# Mutating a nanobody against mouse SEC14-like protein 4

The target is the CRAL-TRIO domain of mouse SEC14-like protein 4. Its site is a largely helical surface, bordered by loops and a strand, where hydrophobic side chains lie among lysines. The binder is a 123-residue nanobody. Every structure and outcome here comes from computation, and nothing has been measured.

Target sequence: APEVIQLYDSGGLSGYDYEGCPVWFDIIGTMDPKGLFMSASKQDMIRKRIKVCEMLLHECELQSQKLGRKIERMVMVFDMEGLSLRHLWKPAVEVYQQFFAILEANYPETVKNLIIIRAPKLFPVAFNLVKSFMGEETQKKIVILGGNWKQELVKFVSPDQLPVEFGGTMTDPD

Starting nanobody: EVQLVESGGGVVQPGGSLRLSCAASGFTFRKYFSYWYRQAAGIERELIASIDPDDEPEYVDSVKGRFTISRDNSENTMYLQMNSLRAEDTGLYYCTATRVFYEGGKPELVDYWGQGTLVTVSS

Folding the sequences together gives this model.
Amino acid sequence: APEVIQLYDSGGLSGYDYEGCPVWFDIIGTMDPKGLFMSASKQDMIRKRIKVCEMLLHECELQSQKLGRKIERMVMVFDMEGLSLRHLWKPAVEVYQQFFAILEANYPETVKNLIIIRAPKLFPVAFNLVKSFMGEETQKKIVILGGNWKQELVKFVSPDQLPVEFGGTMTDPD
Amino acid sequence: EVQLVESGGGVVQPGGSLRLSCAASGFTFRKYFSYWYRQAAGIERELIASIDPDDEPEYVDSVKGRFTISRDNSENTMYLQMNSLRAEDTGLYYCTATRVFYEGGKPELVDYWGQGTLVTVSS
Repeated sequence: APEVIQLYDSGGLSGYDYEGCPVWFDIIGTMDPKGLFMSASKQDMIRKRIKVCEMLLHECELQSQKLGRKIERMVMVFDMEGLSLRHLWKPAVEVYQQFFAILEANYPETVKNLIIIRAPKLFPVAFNLVKSFMGEETQKKIVILGGNWKQELVKFVSPDQLPVEFGGTMTDPD
Repeated sequence: EVQLVESGGGVVQPGGSLRLSCAASGFTFRKYFSYWYRQAAGIERELIASIDPDDEPEYVDSVKGRFTISRDNSENTMYLQMNSLRAEDTGLYYCTATRVFYEGGKPELVDYWGQGTLVTVSS
């Protein structure tokens, strides 16, 4: 059902960073874990996330061809606004744990930056529940932006590659 | 009775240093996620740094390399060492602690806040 895949409908490819690496946005506050589990299995949710990873790696291949140099990594931006206790429901956490374990086993070294914006008080708790499933090199790629995150985000991604909602100049098409 | 009491705030010149303390009573920091938040005038409180139950710190990028969060579990006290201070670091700094526990897969929250200590970086 459409609501089953709402997590990935709330995210998308924004553009490319200054080096040409794909930039993905993921907006956590739009996810309703219990609603998703009423309509889909853990395996379905993990398959969807893996499919996004495969699509982004394909985008890296296209960028490599376009630019004439190797683009192998991606920038991921997680907007944590709206993270609440509902997202820490045990079955939802287990999906993220399994996903990171699969990512580390099958897609090593694909993350260039993992940028966290609008991190609420529950963010360190959520991170602690999943961090042991991330490799040490992936953890080193995590960048948490503070209250000036719009100004800091443009240091990673040119404004013309960011929606206006995130401090850029991209507007909806006509 | 649970209490978090911050101290160590004051006035300092740009480039200077301060060390904030947060003494806890009525609970032990050891099992809690502990945090420093700051609030500049007219702005919402923002996360600065956290330290998890295993004493692993995390920092927002704007303070990374300048600020160090730590705990002394024997003194039940958390610290924030602030170096290379800038005018934009001025604000009220809050100590806070959180624990999440599960009942039947459902998370429950315990959340404590201090009163804050004022840091002023004069230009």

Numbering runs sequentially along each chain, not by an antibody scheme. Residues are the nanobody's unless marked as the target's. Each variant is built on and compared with the working design, the best so far.

## Phe33 to Tyr

Should Phe33 to Tyr be avoided? Here, yes: predicted binding drops. In CDR1, either ring rests against target Pro124, Val125 and Asn128, and the new hydroxyl adds a hydrogen bond to that asparagine. But Val100 loses target Leu85 and Gly105 loses its backbone hydrogen bond to target Lys90, which may outweigh the gain.

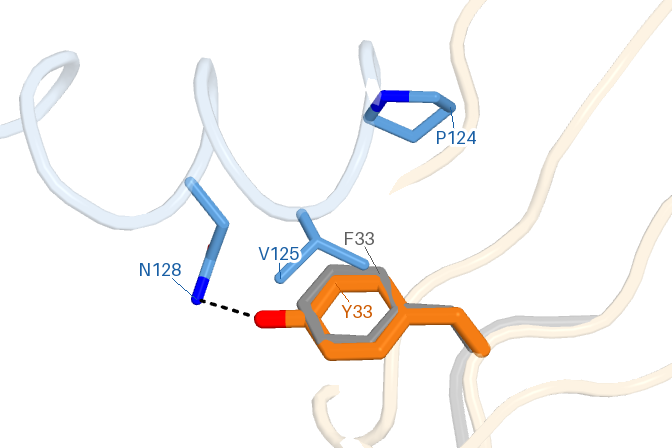
Phe33 to Tyr beside target Pro124, Val125 and Asn128, with the old side chain gray, the new one orange and target residues blue. Throughout, dashed lines are the polar contacts of just the one model drawn; the text counts only contacts that most of the models share.

## Glu58 to Phe, Phe101 to Trp, Asp111 to Lys

Should this trio go into affinity maturation? No, predicted binding falls sharply, and no reliable pose emerges. Originally, Glu58 in CDR2 touches target Phe127, while in CDR3 Phe101 has no steady partner and Asp111 forms a salt bridge with target Lys121. Setting lysine against lysine is a plausible cause, though not an isolated one.

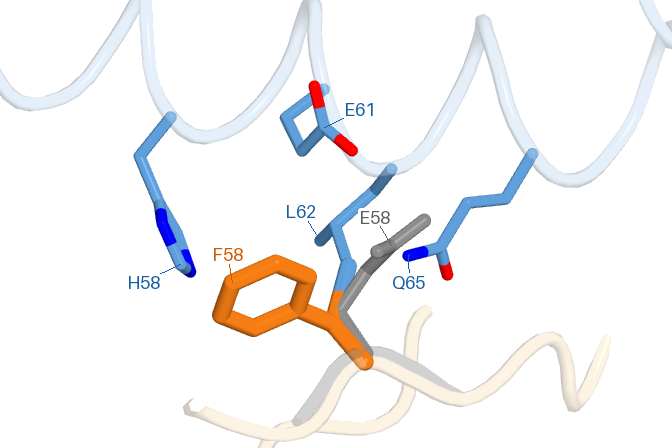
Glu58 to Phe with target His58, Glu61, Leu62 and Gln65, the old binder overlaid on the new pose.

## Phe33 to Ile, Leu109 to Trp, Asp111 to Gln

How would these mutations change engagement? They greatly weaken it in the prediction, leaving the pose uncertain. The ring on target Pro124 and the charge facing target Lys121 both disappear, while a bulkier residue replaces the CDR3 leucine on target Leu85. Any of these could contribute.

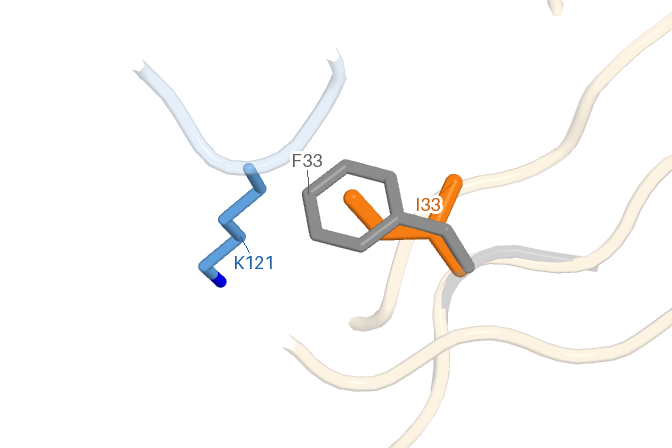
Phe33 to Ile with target Lys121, the old binder overlaid on the new pose.

## Tyr35 to Asp

Does Tyr35 to Asp compromise binding? Yes, predicted binding suffers badly, with no dependable pose. Tyr35 in CDR1 lies against target Lys121 and Pro124 and hydrogen-bonds to the lysine's backbone. Aspartate probably lacks the reach and surface to do either job.

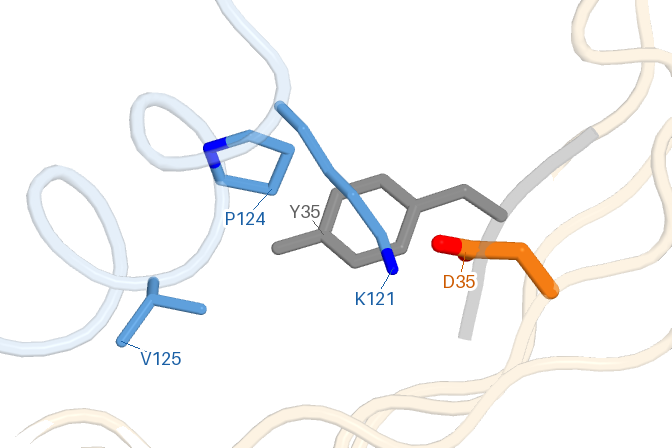
Tyr35 to Asp beside target Lys121, Pro124 and Val125.

## Tyr35 to Asp, Glu58 to Ile, Thr96 to Gln

Will this set let the nanobody engage more strongly? No, it is predicted to engage far less strongly, and its placement is unclear. It alters the residue on target Phe127 and replaces CDR3's Thr96, which hydrogen-bonds to target Lys121. Asp35, already damaging alone, could be explanation enough.

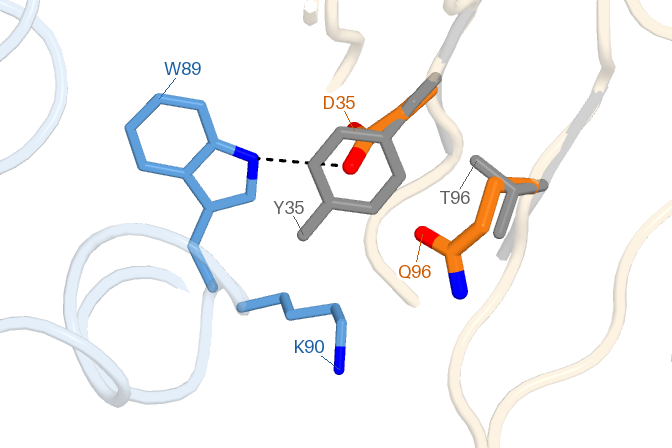
Tyr35 to Asp and Thr96 to Gln with target Trp89 and Lys90, the old binder overlaid on the new pose.

## Tyr59 to Thr, Thr96 to Leu, Asp111 to Tyr

Is this combination positive, negative or null for affinity? Strongly negative, by prediction, with no trustworthy pose. Tyr59 in CDR2 only grazes target Ile144, so the likelier cause is that target Lys121 loses both the threonine hydroxyl and the aspartate charge.

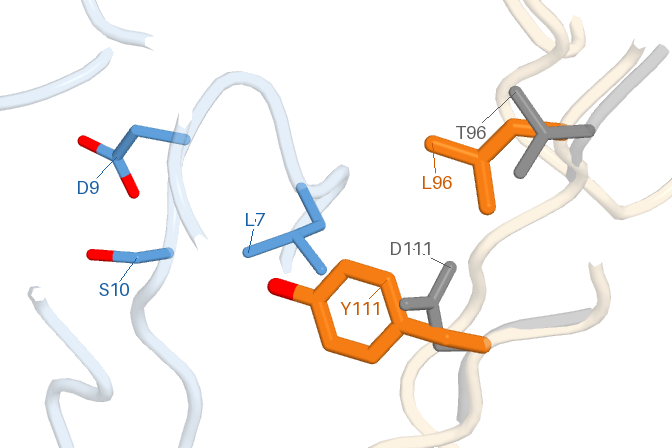
Asp111 to Tyr and Thr96 to Leu with target Leu7, Asp9 and Ser10, the old binder overlaid on the new pose.

## Tyr35 to Val, Thr98 to Gln, Pro107 to Leu

Should these mutations be avoided? Yes, as a set: computed binding plunges and the pose is unresolved. Tyr35 and Thr98 both hydrogen-bond to target Lys121, and CDR3's Pro107 nestles against target Leu85, Leu88 and Trp89. Two parts of the interface change together, so the blame cannot be divided.

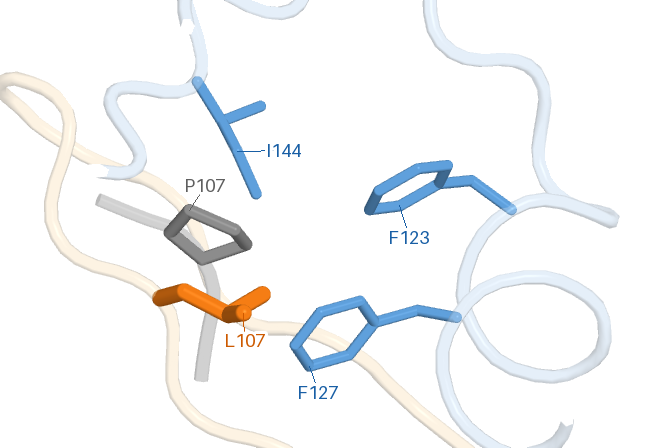
Pro107 to Leu with target Phe123, Phe127 and Ile144, the old binder overlaid on the new pose.

## Phe33 to Tyr, Tyr102 to Trp, Gly105 to Asp

Do these belong in affinity maturation? Not together, as they lower predicted binding. In CDR3, Trp102 keeps the tyrosine's contacts with target Leu88 and Lys90 and adds target Val93 and Leu129, while Asp105 gains target Trp89 and Pro91. However, the pose shifts: Tyr33 misses target Val125, and Tyr35 lets go of target Lys121 and Pro124. That loss may cost more than the new packing provides.

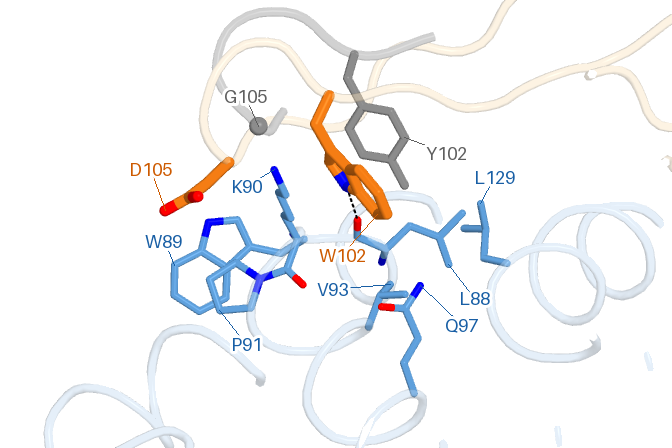
Tyr102 to Trp and Gly105 to Asp beside target Leu88, Trp89, Lys90, Pro91, Val93 and Leu129.

## Ala97 to Tyr

How would Ala97 to Tyr change engagement? Modelled engagement becomes much weaker, with no convincing pose. This CDR3 alanine hardly meets target Lys121, so lost contacts explain little. A large ring may simply not fit here.

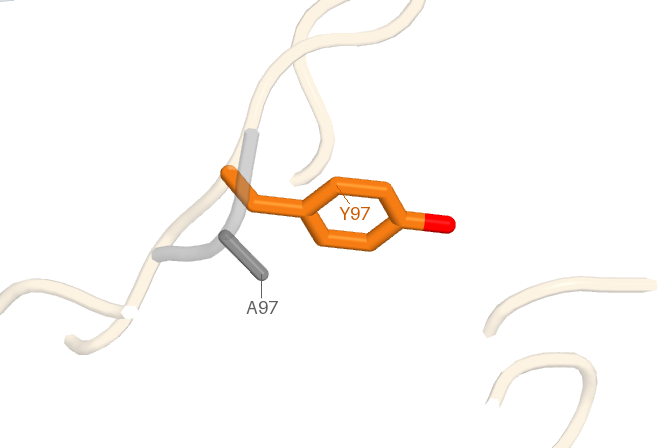
Ala97 to Tyr, the old binder overlaid on the new pose, with no target residue near enough to draw.

## Phe33 to Trp, Tyr35 to Ile, Tyr102 to Glu

Does this variant compromise binding relative to the working design? Yes, severely in the prediction, and it cannot be placed reliably. It enlarges one ring on target Pro124, removes another, and takes away the tyrosine bonded to target Leu88's backbone. Losing either tyrosine could be responsible.

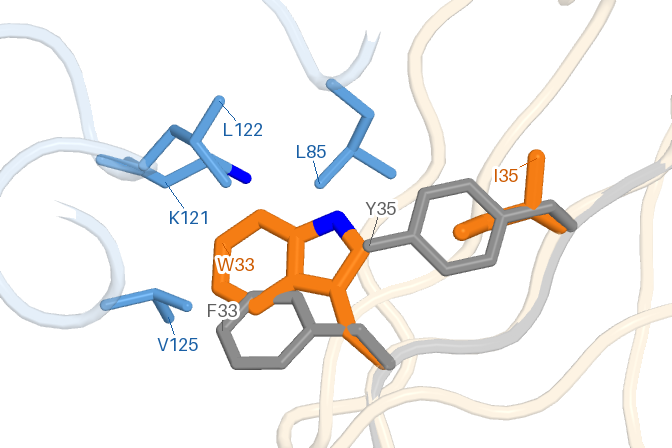
Phe33 to Trp and Tyr35 to Ile with target Leu85, Lys121, Leu122 and Val125, the old binder overlaid on the new pose.

## Tyr59 to Met, Tyr102 to Trp, Asp111 to Trp

Will these mutations tighten engagement? No, it is expected to be far weaker, and the pose is doubtful. Tyr59 has little contact to lose, and Trp102 allows a defined pose in an earlier variant. Suspicion therefore falls on removing Asp111's salt bridge to target Lys121.

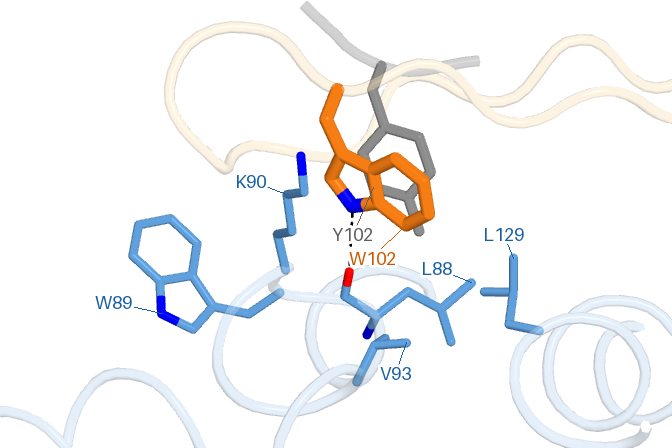
Tyr102 to Trp beside target Leu88, Trp89, Lys90, Val93 and Leu129.

## Glu56 to Asp

How does Glu56 to Asp rate for affinity? Negative, according to the prediction. In CDR2, Glu56 only brushes target Lys131, whereas the shorter aspartate forms a salt bridge with it. The apparent price is paid elsewhere: Tyr35 leaves target Pro124, and framework Tyr37 and Glu46 lose hydrogen bonds to the target backbone at Lys121 and Gly147.

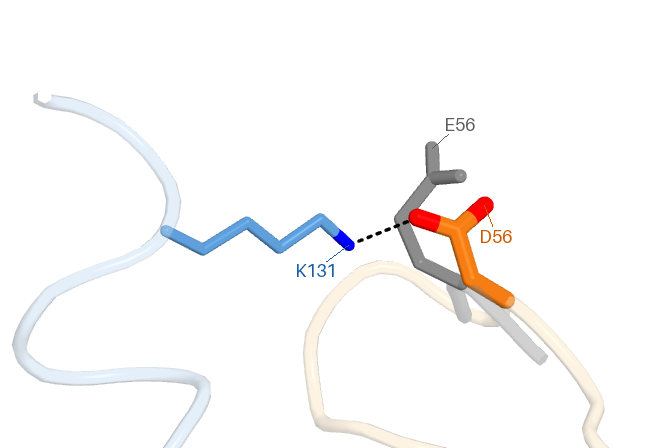
Glu56 to Asp beside target Lys131.

## Asp52 to Asn

Should Asp52 to Asn be avoided? No, it greatly boosts predicted binding, and this variant replaces the starting nanobody as the working design. Asp52 in CDR2 hydrogen-bonds to target Asn128 and pairs with target Lys131. Asparagine keeps the hydrogen bond and gives up the salt bridge, so these contacts alone do not explain the gain. Perhaps a neutral amide is easier to bury, or eases repulsion near Glu56, which now pairs with that lysine.

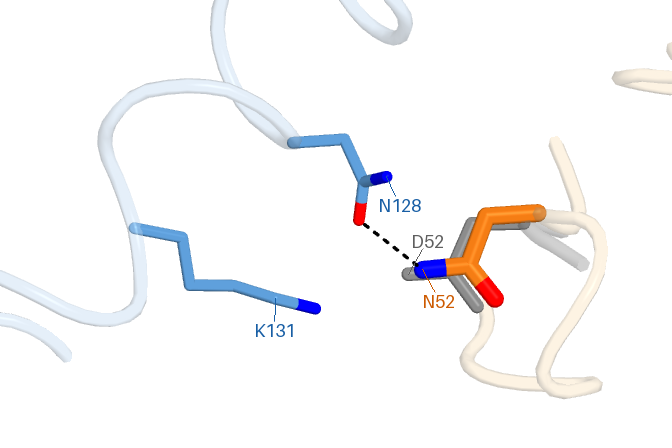
Asp52 to Asn beside target Asn128 and Lys131.

## Ser50 to Met, Tyr102 to Trp, Gly105 to Trp

Should these three enter affinity maturation? No, together they undermine predicted binding. Met50 in CDR2 touches target Pro124 as serine does, Trp102 adds target Leu129, and Trp105 spreads over target Trp89, Lys90 and Pro91. Glu58 loses target Phe127, though the contacts give no clear reason why the added bulk fails.

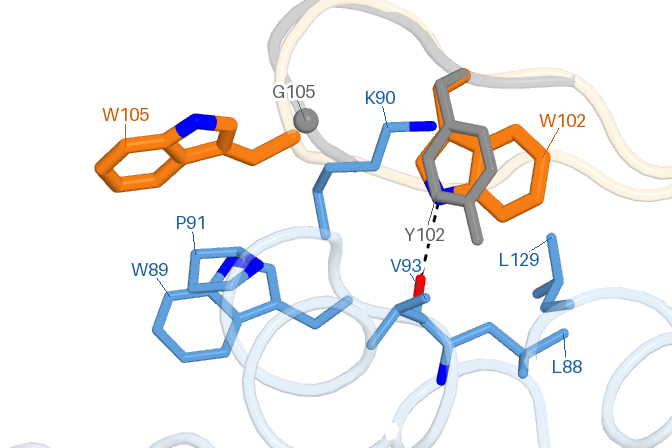
Tyr102 to Trp and Gly105 to Trp beside target Leu88, Trp89, Lys90, Pro91 and Leu129.

## Tyr102 to Ala

What does Tyr102 to Ala do to engagement? It weakens modelled engagement drastically, leaving no credible pose. Alanine cannot reproduce the tyrosine's hydrogen bond to target Leu88's backbone or its packing against target Lys90, which suggests that this residue anchors CDR3.

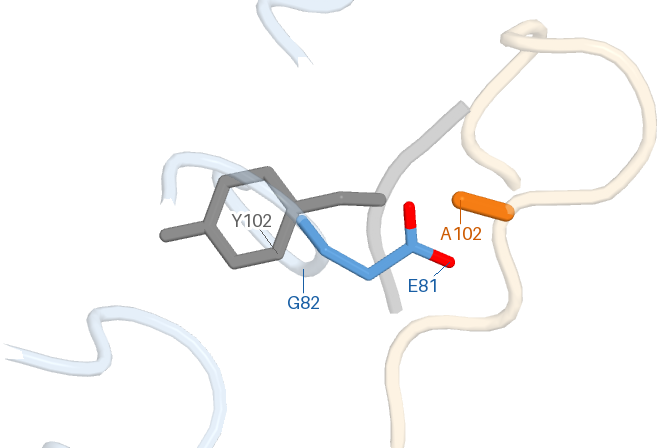
Tyr102 to Ala with target Glu81 and Gly82, the old binder overlaid on the new pose.

## Phe33 to Tyr, Glu56 to Asp, Lys106 to Glu

Does this trio compromise binding? No, it is a slight predicted improvement, and all three join the working design. Tyr33 adds a hydrogen bond to target Asn128, while Asp56 loses the glutamate's salt bridge to target Lys131. In CDR3, Lys106 has no steady partner, but Glu106 pairs with target Lys34. The first two mutations each hurt the starting design, so either Glu106 or the Asn52 background may make the difference.

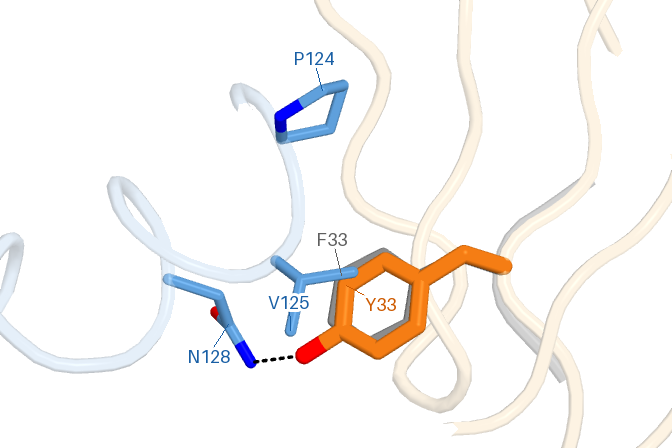
Phe33 to Tyr beside target Pro124, Val125 and Asn128.

## Glu58 to Leu, Gly105 to Asp, Leu109 to Glu

Will this set let the nanobody engage more strongly? Yes, predicted engagement is stronger, and all three are kept. Leu58 stays on target Phe127 and trades a salt bridge with target Lys131 for contact with target Pro124 and Ile144, a hydrophobic patch that plausibly suits leucine. Asp105 retains the backbone hydrogen bond to target Lys90 and adds packing there and on target Pro91. Glu109, like the leucine, touches target Leu85. No single mutation can take the credit.

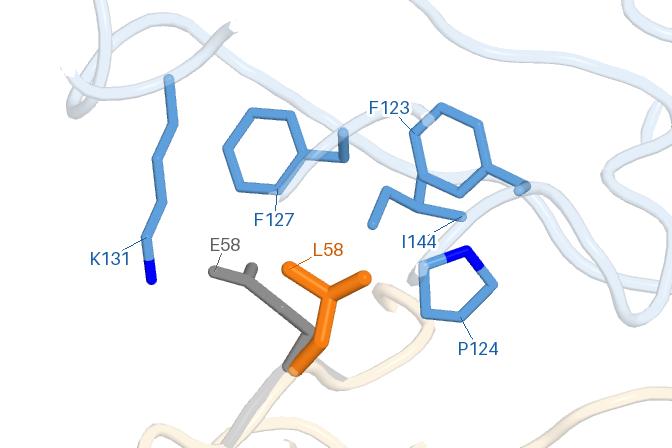
Glu58 to Leu beside target Phe123, Pro124, Phe127, Lys131 and Ile144.

## What this target wants

The best design carries Tyr33, Asn52, Asp56, Leu58, Asp105, Glu106 and Glu109, and is predicted to bind far better than the start. Its interface is modelled with confidence, with Asp56 now paired with target Lys131.

Final nanobody: EVQLVESGGGVVQPGGSLRLSCAASGFTFRKYYSYWYRQAAGIERELIASINPDDDPLYVDSVKGRFTISRDNSENTMYLQMNSLRAEDTGLYYCTATRVFYEGDEPEEVDYWGQGTLVTVSS

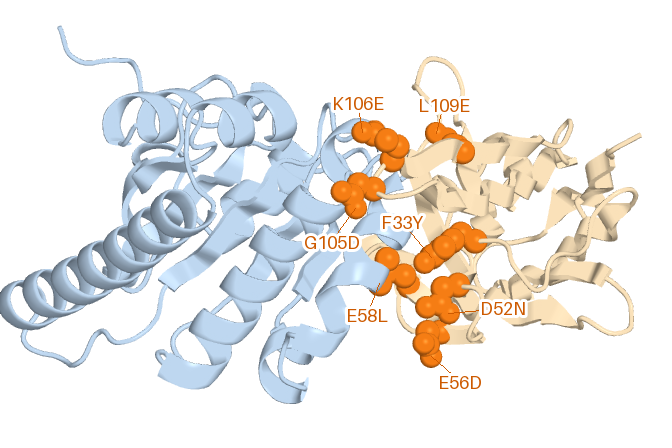
The final complex, with the target pale blue, the binder pale orange and side chains that differ from the start as orange spheres.

The predictions favor tyrosines at 35 and 102, each combining packing with a hydrogen bond to the target backbone. They also favor keeping Tyr37, Thr96, Thr98, Asp111 and Trp113 around target Lys121, although none of these is tested alone. The clearest gain is a neutral amide at 52, facing target Asn128. Leucine at 58 on the hydrophobic patch and acidic residues at 105, 106 and 109 are supported only in combination.

The predictions argue against stripping either anchoring tyrosine, putting a large ring at 97, or using combinations that remove Asp111's charge. An extra hydrogen bond, salt bridge or tryptophan contact is not favored for its own sake, especially when established contacts slip elsewhere.